# Refining a nanobody against a flavobacterial VHS domain-containing protein

The surface covered by this nanobody was mostly helical, mixing exposed aromatic and aliphatic side chains with acidic ones, and was bordered by short loops. It belonged to a VHS domain-containing protein from Flavobacteriia, of which the sequence below may be a single domain.

Target: MNIELIKTELAQRVEQLVITRQNSKKATMKVVHKVKSWSDKVAETEDLIHKVYHTLHEVLQQNGIHFKNEIEKEGFVSFMEPTVNDLVIKNMAD

Starting nanobody: QWQLVESGGGLVQAGGSLRLSCTASGRIFRLNIDGWYRQTAGNEREWVAFILINGNTNYADSVKGRFTISRDNAKNTVYLQMNSLKPEDTAVYYCARRVYRWYSPKGIDYWGQGTPVTVSS

Predicted complex (target, then binder):
């Protein structure tokens, strides 16, 4: 397993997801009435976290990476958590 | 495994200040939303302040300008600086942490046991 290639591919896909969402918002700007509460900010953050973890799953699948057991999977997930955290922070809206 | 421990509560005169601390035991995660809640007798627990994963903060209207939430990720500790305290701020204060993991991307909530704060007039 080449961990740096996985991290790079994850970062690239997450960045593209965020860019695509921003471009879609610009295309539909005729209804820009911002109602941003603290609950909306939390929900946006949780959606981003979900998408980053889902994207990691896809990257692993497409690179043919499978874990022998749950201990091995948990070890990898724990190892990747700093990378996921950094990607979430980098891609959060203001 | 996860344990949140509050400290810094006590008795203070109106107009005074207290600093609450909340330290999480165990592994340091940075995919957390952290917050402070408070509860008076006979009432539901109410939200006071939270801090997002990226450090952005928000406050209940009743504490804006008087309370400040902050986080030290290296110490796994969240703080609530409470200034210009009023008798209405008397409550048991709880810290809470929502931790996001692969298997729980919607988050898992952890609560401290609470620290009492009494503001005398």
């Amino acid at each position: 397993m080449n961990i740096e290639l996985i991290k790079t591919e994850l970062a690239q896909r997450v960045e593209q997801l965020v860019i695509t969402r921003q471009n879609s918002k610009k295309a539909t700007m005729k209804v820009v009435h911002k109602v941003k509460s603290w609950s909306d900010k939390v929900a946006e953050t949780e959606d981003l976290i979900h998408k980053v973890y889902h994207t990691l799953h896809e990257v692993l699948q497409q690179n043919g990476i499978h874990f022998k057991n749950e201990i091995e999977k948990e070890g990898f997930v724990s190892f990747m958590e700093p990378t996921v955290n950094d990607l979430v922070i980098k891609n959060m809206a203001d | 495994q996860w344990q949140l421990v509050e400290s810094g509560g006590g008795l203070v005169q109106a107009g005074g200040s207290l600093r609450l601390s909340c330290t999480a035991s165990g592994r340091i995660f940075r995919l957390n939303i952290d917050g402070w809640y408070r509860q008076t007798a006979g009432n539901e627990r109410e939200w006071v302040a939270f801090i997002l994963i990226n450090g952005n903060t928000n406050y209940a209207d009743s504490v804006k300008g008087r309370f400040t939430i902050s986080r030290d990720n290296a110490k796994n500790t969240v703080y609530l600086q409470m200034n210009s305290l009023k008798p209405e701020d008397t409550a048991v204060y709880y810290c809470a942490r929502r931790v996001y993991r692969w298997y729980s991307p919607k988050g898992i909530d952890y609560w401290g046991q609470g620290t009492p704060v009494t503001v005398s007039s």

All structures and effects on binding were computed predictions, not measurements. Residues are numbered sequentially along each chain, without an antibody numbering scheme. Mutations always refer to the binder, whose three binding loops are CDR1, CDR2 and CDR3.

## 1. N58V and R101W

N58 in CDR2 grazed target W38, while R101 in CDR3 formed a salt bridge with target E81. Once both mutations were in the sequence, predicted affinity was lower, and the starting design stayed.

V58 packed against target W38, but W101 only brushed target E81. The lost charge pair may have outweighed the added packing.

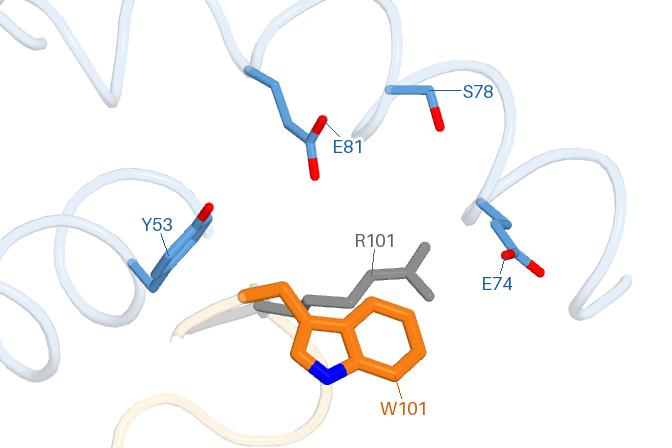
R101W near target Y53, E74 and E81, with the old side chain gray, the new one orange and target residues blue. Throughout, dashed lines are the polar contacts of just the one model drawn; a bond that most other predictions lack is treated as absent in the text.

## 2. I53P and R98K

I53 in CDR2 lay against target T45, I49 and I89, and R98 in CDR3 paired with target E46. The mutations left the nanobody a stronger predicted binder and were carried forward.

P53 met target T45 and M92, while K98 lost the salt bridge. Binder R30 and N56 gained contact with target I89 and D94, respectively, so proline may have helped seat the loops.

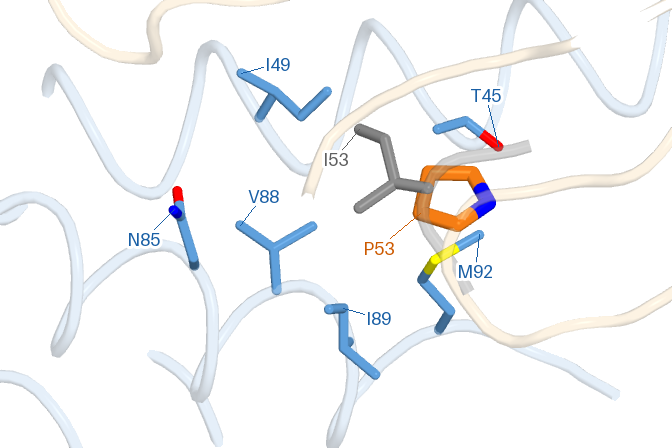
I53P near target T45, I49, I89 and M92.

## 3. F50W and L52Y

In CDR2, F50 rested on target W38 and K41, and L52 on target M92. This candidate showed weaker modelled binding than the best design so far and was dropped.

W50 kept only target W38, and Y52 met target W38 and K41 instead of M92. The larger rings perhaps competed for one patch.

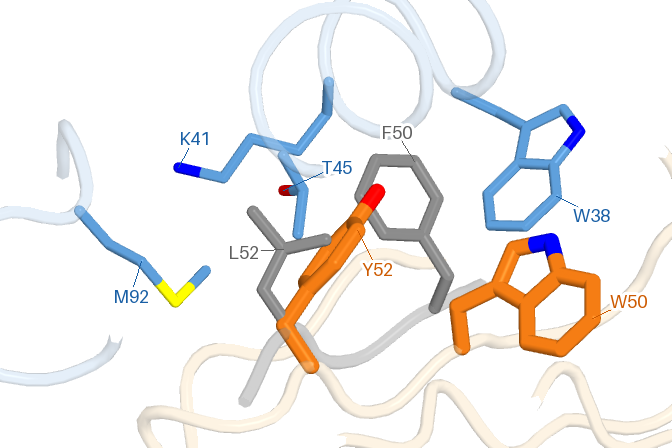
L52Y and F50W near target W38, K41 and M92.

## 4. R27K, L31H, P53L and W102F

In CDR1, R27 paired with target E81, and L31 nestled among target I49, N85, V88 and I89. P53 touched target T45 and M92, while W102 in CDR3 spanned target Y53, L56, V77, E81 and V84. Under these mutations, predicted affinity fell sharply, and none was kept.

H31 hydrogen-bonded to target N85, but K27 had no lasting partner, L53 kept only target T45, and F102 only target Y53. Widespread loss of nonpolar contact was a plausible cause.

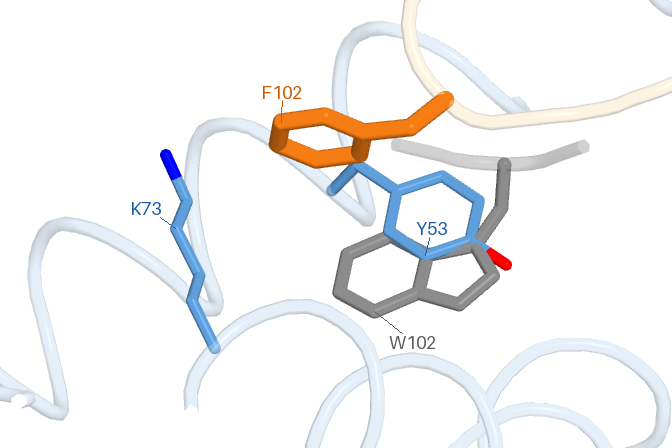
W102F near target Y53 and K73, with the old binder laid onto the new pose.

## 5. N32R, Y100F, P105N and D109E

In CDR3, Y100 lay on target E46 and I49, hydrogen-bonding to the former, and P105 leaned on target H50. Neither N32 in CDR1 nor D109 in CDR3 had a stable contact. With these mutations in place, computed affinity was higher, and all were kept.

F100 covered target V42, T45, E46 and I49, and E109 hydrogen-bonded to target W38. R32 stayed unengaged, and N105 made only glancing contact. Binder Y37 and W47, both framework residues, gained packing on target W38 and V35, respectively. A broader fit probably helped, though no single mutation could be credited.

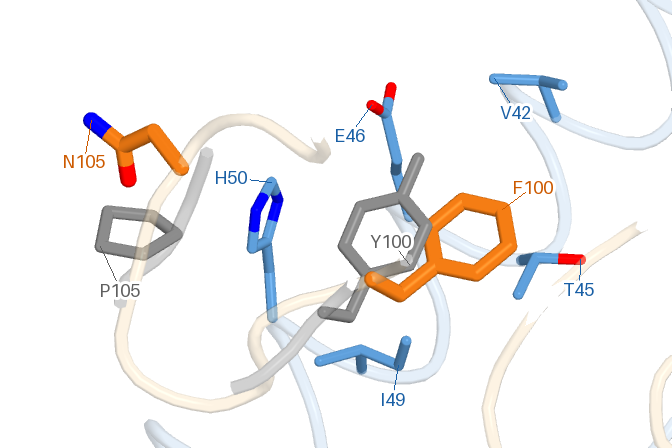
Y100F and P105N near target V42, T45, E46, I49 and H50.

## 6. R30Y and P53A

R30 in CDR1 formed a salt bridge with target D86, and P53 sat against target M92. The pair left the nanobody about as good a predicted binder and was not adopted.

Y30 merely skimmed target I89, whereas A53 packed on target I89 and M92. Either the salt bridge mattered little or new packing offset its loss.

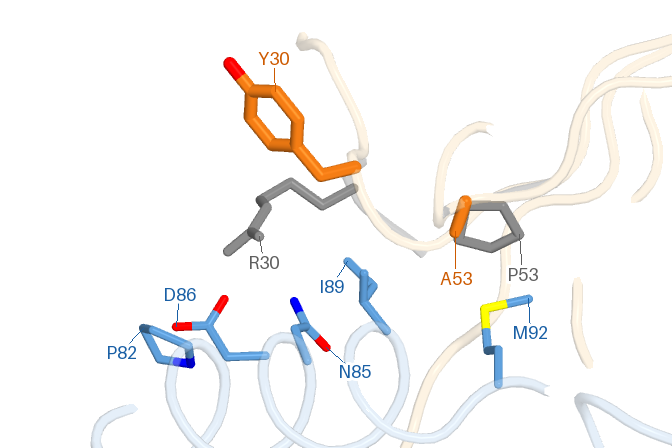
P53A and R30Y near target D86, I89 and M92.

## 7. L52Y and N56Y

In CDR2, L52 contacted target K41 and M92, and N56 hydrogen-bonded to target D94. The candidate was predicted to bind more weakly than the best design so far and was set aside.

Y52 lost target M92, and Y56 lay against target D94 without the hydrogen bond. Bulky rings seemed a poor trade beside this target loop.

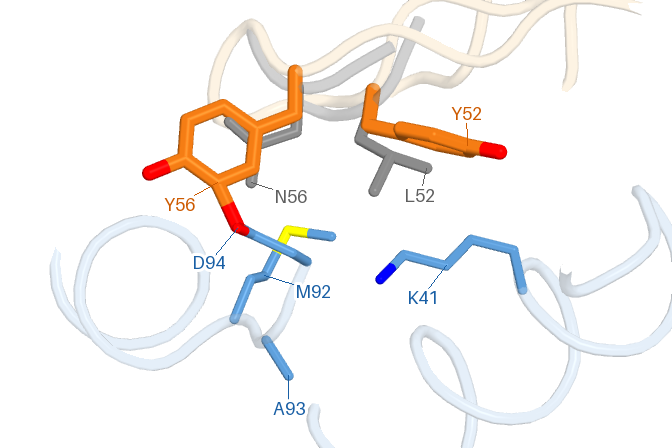
L52Y and N56Y near target K41, M92 and D94.

## 8. G35E, N54P, Y59N and R97F

G35 in CDR1 and R97 in CDR3 brushed target W38. In CDR2, N54 rested on target M92, and Y59 grazed target V35. Under these mutations, modelled affinity dropped steeply, and they were discarded.

P54 met target I89 and M92, and E35 skimmed target V42, but N59 and F97 held nothing. The nanobody shifted, and its I33 and Y37 left target W38. A charged side chain in place of glycine may have disturbed that packing.

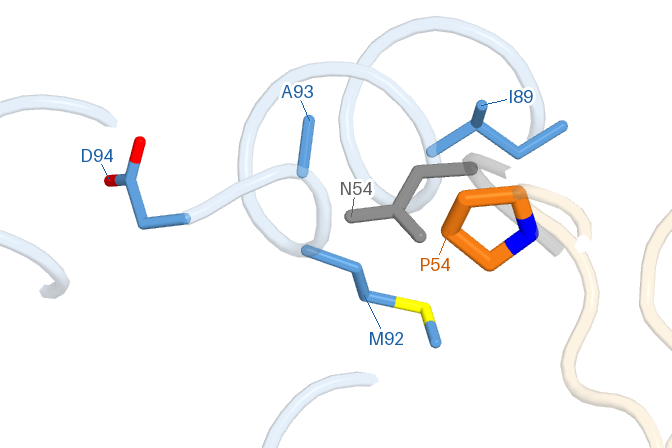
N54P near target I89, M92 and D94.

## 9. L31I, P53G, K98R and N105P

L31 packed among target I49, N85, V88 and I89, P53 on target M92, and K98 on target V42, while N105 grazed target E46 and H50. Once these mutations were in, predicted affinity was lower, so none was retained.

R98 regained its salt bridge to target E46, and P105 met target I49. However, I31 lost target I49 and I89, and G53 hardly touched anything. Isoleucine's different branching and glycine's flexibility may have loosened the fit.

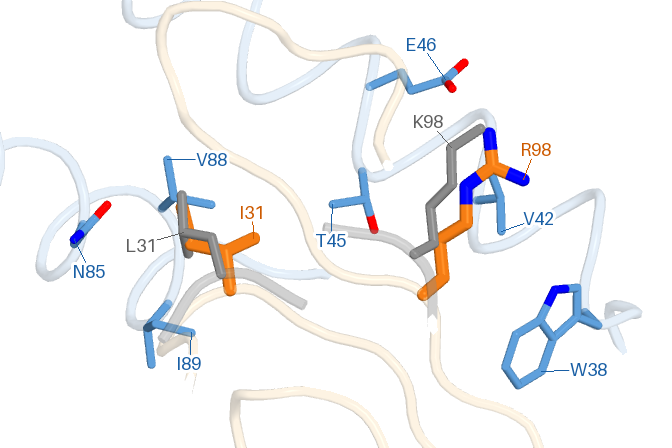
L31I and K98R near target W38, E46, N85, V88 and I89.

## 10. I33V, G35V and W102K

I33 in CDR1 touched target W38, K41 and V42, G35 grazed target W38, and W102 covered the patch around target Y53 and V77. The mutations left a roughly equal predicted binder, so the best design so far stood.

V33 and V35 both packed on target W38. K102 kept target Y53 and V77 and added a salt bridge to target E74, which possibly compensated for the missing ring.

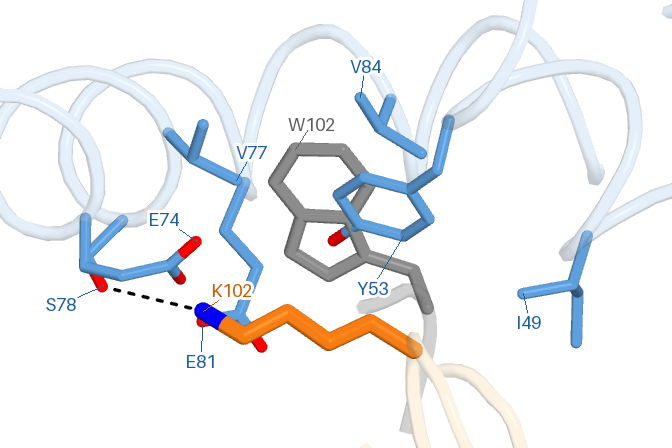
W102K near target Y53, E74, V77 and E81.

## 11. F50I and N105L

F50 lay across target S37, W38 and K41, while N105 lightly touched target E46 and H50. This candidate showed weaker computed binding than the best design so far and was dropped.

L105 gained packing and a backbone hydrogen bond with target H50, but I50 lost target S37, and binder I33 lost target K41. A flat phenyl ring may have fitted better than a branched chain.

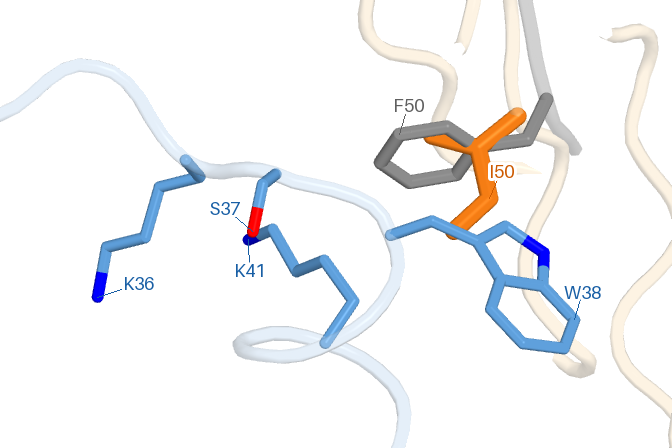
F50I near target S37, W38 and K41.

## 12. L31I, N56Y, W102Y and S104T

L31 sat in the patch around target V88, and W102 in that around target Y53. N56 hydrogen-bonded to target D94, and S104 in CDR3 brushed target H50. Under these mutations, expected affinity went down, and they were not kept.

The nanobody shifted. Y102 hydrogen-bonded to target H57, as did the T104 backbone to target H50. Yet I31 lost target V88 and I89, and Y56 traded target D94 for K41. The new bonds apparently could not repay these losses.

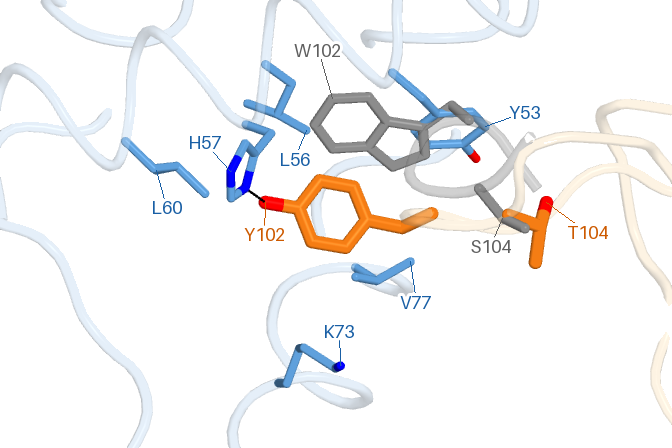
W102Y and S104T near target Y53, H57 and V77, with the old binder laid onto the new pose.

## 13. D34K and G107S

D34 in CDR1 only grazed target W38, as G107 in CDR3 did target E46. With both mutations present, predicted affinity was far lower, and they were rejected.

K34 had no stable partner, and S107 skimmed target E46 and H50. Binder I33 lost target K41, and binder W47 lost target V35 and S37. These changes did not readily explain so large a drop, and altered loop shape may have contributed.

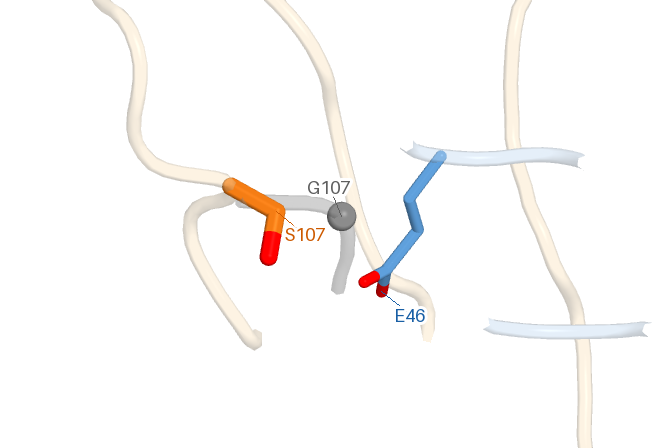
G107S near target E46.

## 14. Y59R and F100S

Y59 brushed target V35, while F100 covered target V42, T45, E46 and I49. The mutations left the nanobody a weaker modelled binder and were discarded.

R59 found no partner, and S100 retained just a hydrogen bond to target E46. As candidate 5 had hinted, covering this helix probably mattered more than that bond.

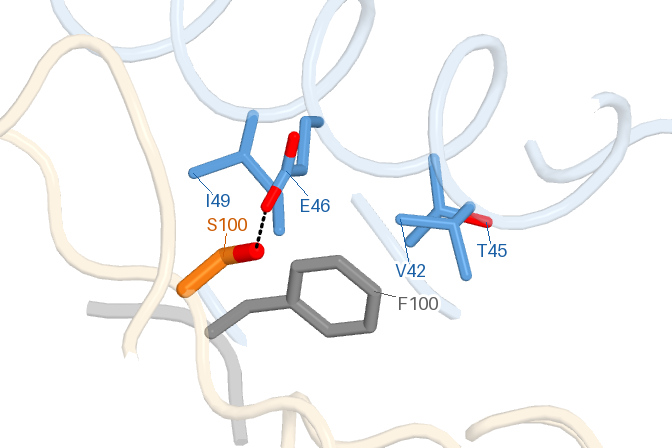
F100S near target V42, T45, E46 and I49.

## 15. Y103H and I108T

In CDR3, Y103 rested on target Y53 and V77, and I108 made no lasting contact. The candidate was predicted to bind more strongly than the best design so far and replaced it.

H103 kept only target V77, and T108 remained unengaged. The contacts did not explain the gain.

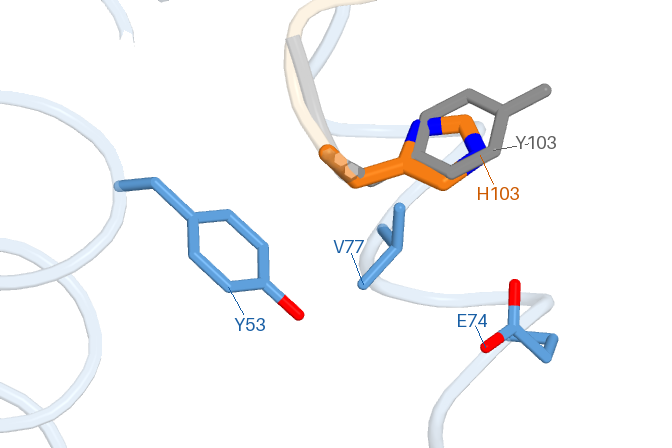
Y103H near target Y53, E74 and V77.

## 16. F50W, N54W, N56Y and R101W

F50 touched target S37, W38 and K41, N54 lay on target M92, and N56 hydrogen-bonded to target D94. R101 by then had no steady partner. Under these mutations, computed affinity fell a long way, and none was kept.

W54 packed broadly around target I89, and W50 hydrogen-bonded to the target K36 backbone. However, Y56 lost the hydrogen bond, W101 stayed idle, and binder L52 and P53 both left target M92. The added bulk probably displaced useful neighbours.

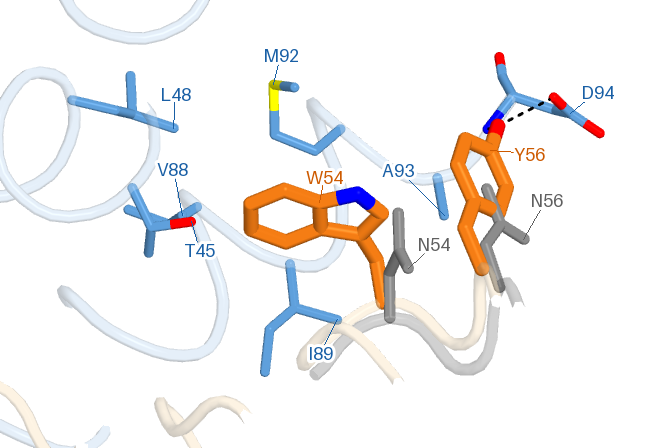
N54W and N56Y near target L48, I89, M92 and D94.

## 17. N54R, K98R and H103N

N54 contacted target M92, K98 lay on target W38 and V42, and H103 touched target V77. Once these mutations were in, predicted affinity was higher, and all were carried forward.

R54 hydrogen-bonded to the backbone of target I89, K90 and M92 and formed a salt bridge with target D94. R98 paired with target E46, and binder R101 again with target E81, while N103 lost contact. Arginine at 54 plausibly suited the helix end, where exposed carbonyls lay near an acid, although its contribution was not isolated.

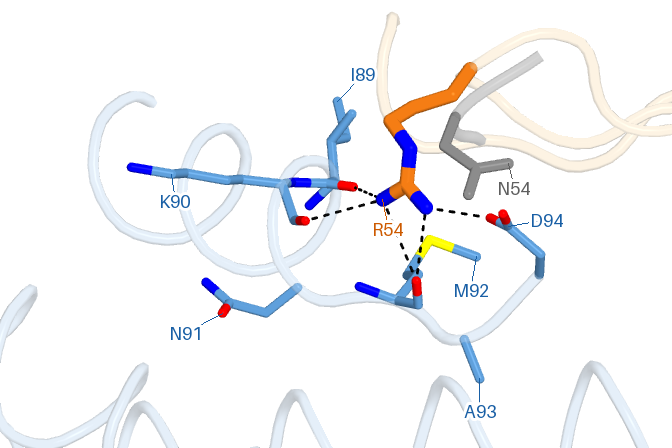
N54R near target I89, K90, M92 and D94.

## 18. L52F and A96I

L52 packed against target K41 and D94, and A96 in CDR3 against target W38. The mutations left the nanobody a much weaker predicted binder and were dropped.

F52 kept only target K41, and I96 lost contact. The nanobody shifted, taking its W47 and F50 off target S37. One or both sites probably lacked room for a larger side chain.

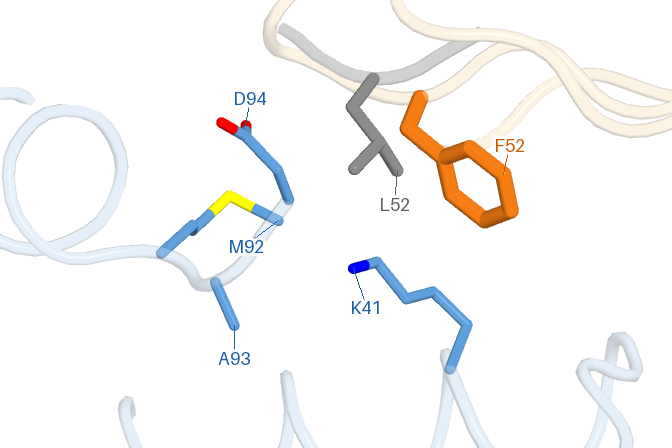
L52F near target K41, M92 and D94.

## The resulting design and what the target wanted

Candidate 17 was the best overall, with far stronger predicted binding than the start and a confidently modelled interface. It carried N32R, I53P, N54R, Y100F, Y103N, P105N, I108T and D109E, with position 98 back at arginine.

Final nanobody: QWQLVESGGGLVQAGGSLRLSCTASGRIFRLRIDGWYRQTAGNEREWVAFILPRGNTNYADSVKGRFTISRDNAKNTVYLQMNSLKPEDTAVYYCARRVFRWNSNKGTEYWGQGTPVTVSS

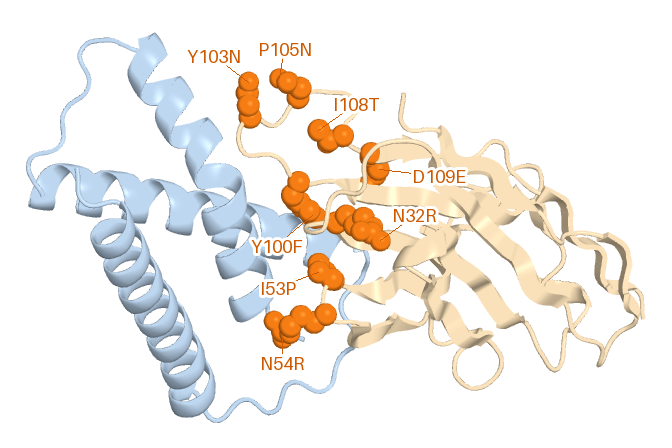
The final complex, with the target pale blue, the binder pale orange and side chains that differ from the start as orange spheres.

The predictions favored enclosing target W38 with binder I33, Y37, W47, F50 and a small A96, supported by a hydrogen bond from binder E109. Along the helices, they favored leucine at binder position 31 against target I49, V88 and I89, phenylalanine at 100 over target V42 to I49, and tryptophan at 102 on target Y53 and V77, though lysine there appeared in an equally rated candidate.

Beside the target's terminal loop, they favored binder L52, a compact P53 and a hydrogen-bonding N56. Binder arginines 30, 54, 98 and 101 matched target acids D86, D94, E46 and E81, respectively, although the first seemed replaceable.

Because mutations came in groups, the warnings remain inferences. The predictions argued against aromatic rings at binder positions 52 and 56, replacing L31 or F50, shrinking F100, and changing charge at 34 or 35. New contacts seldom paid when they displaced the packing around target W38 or M92.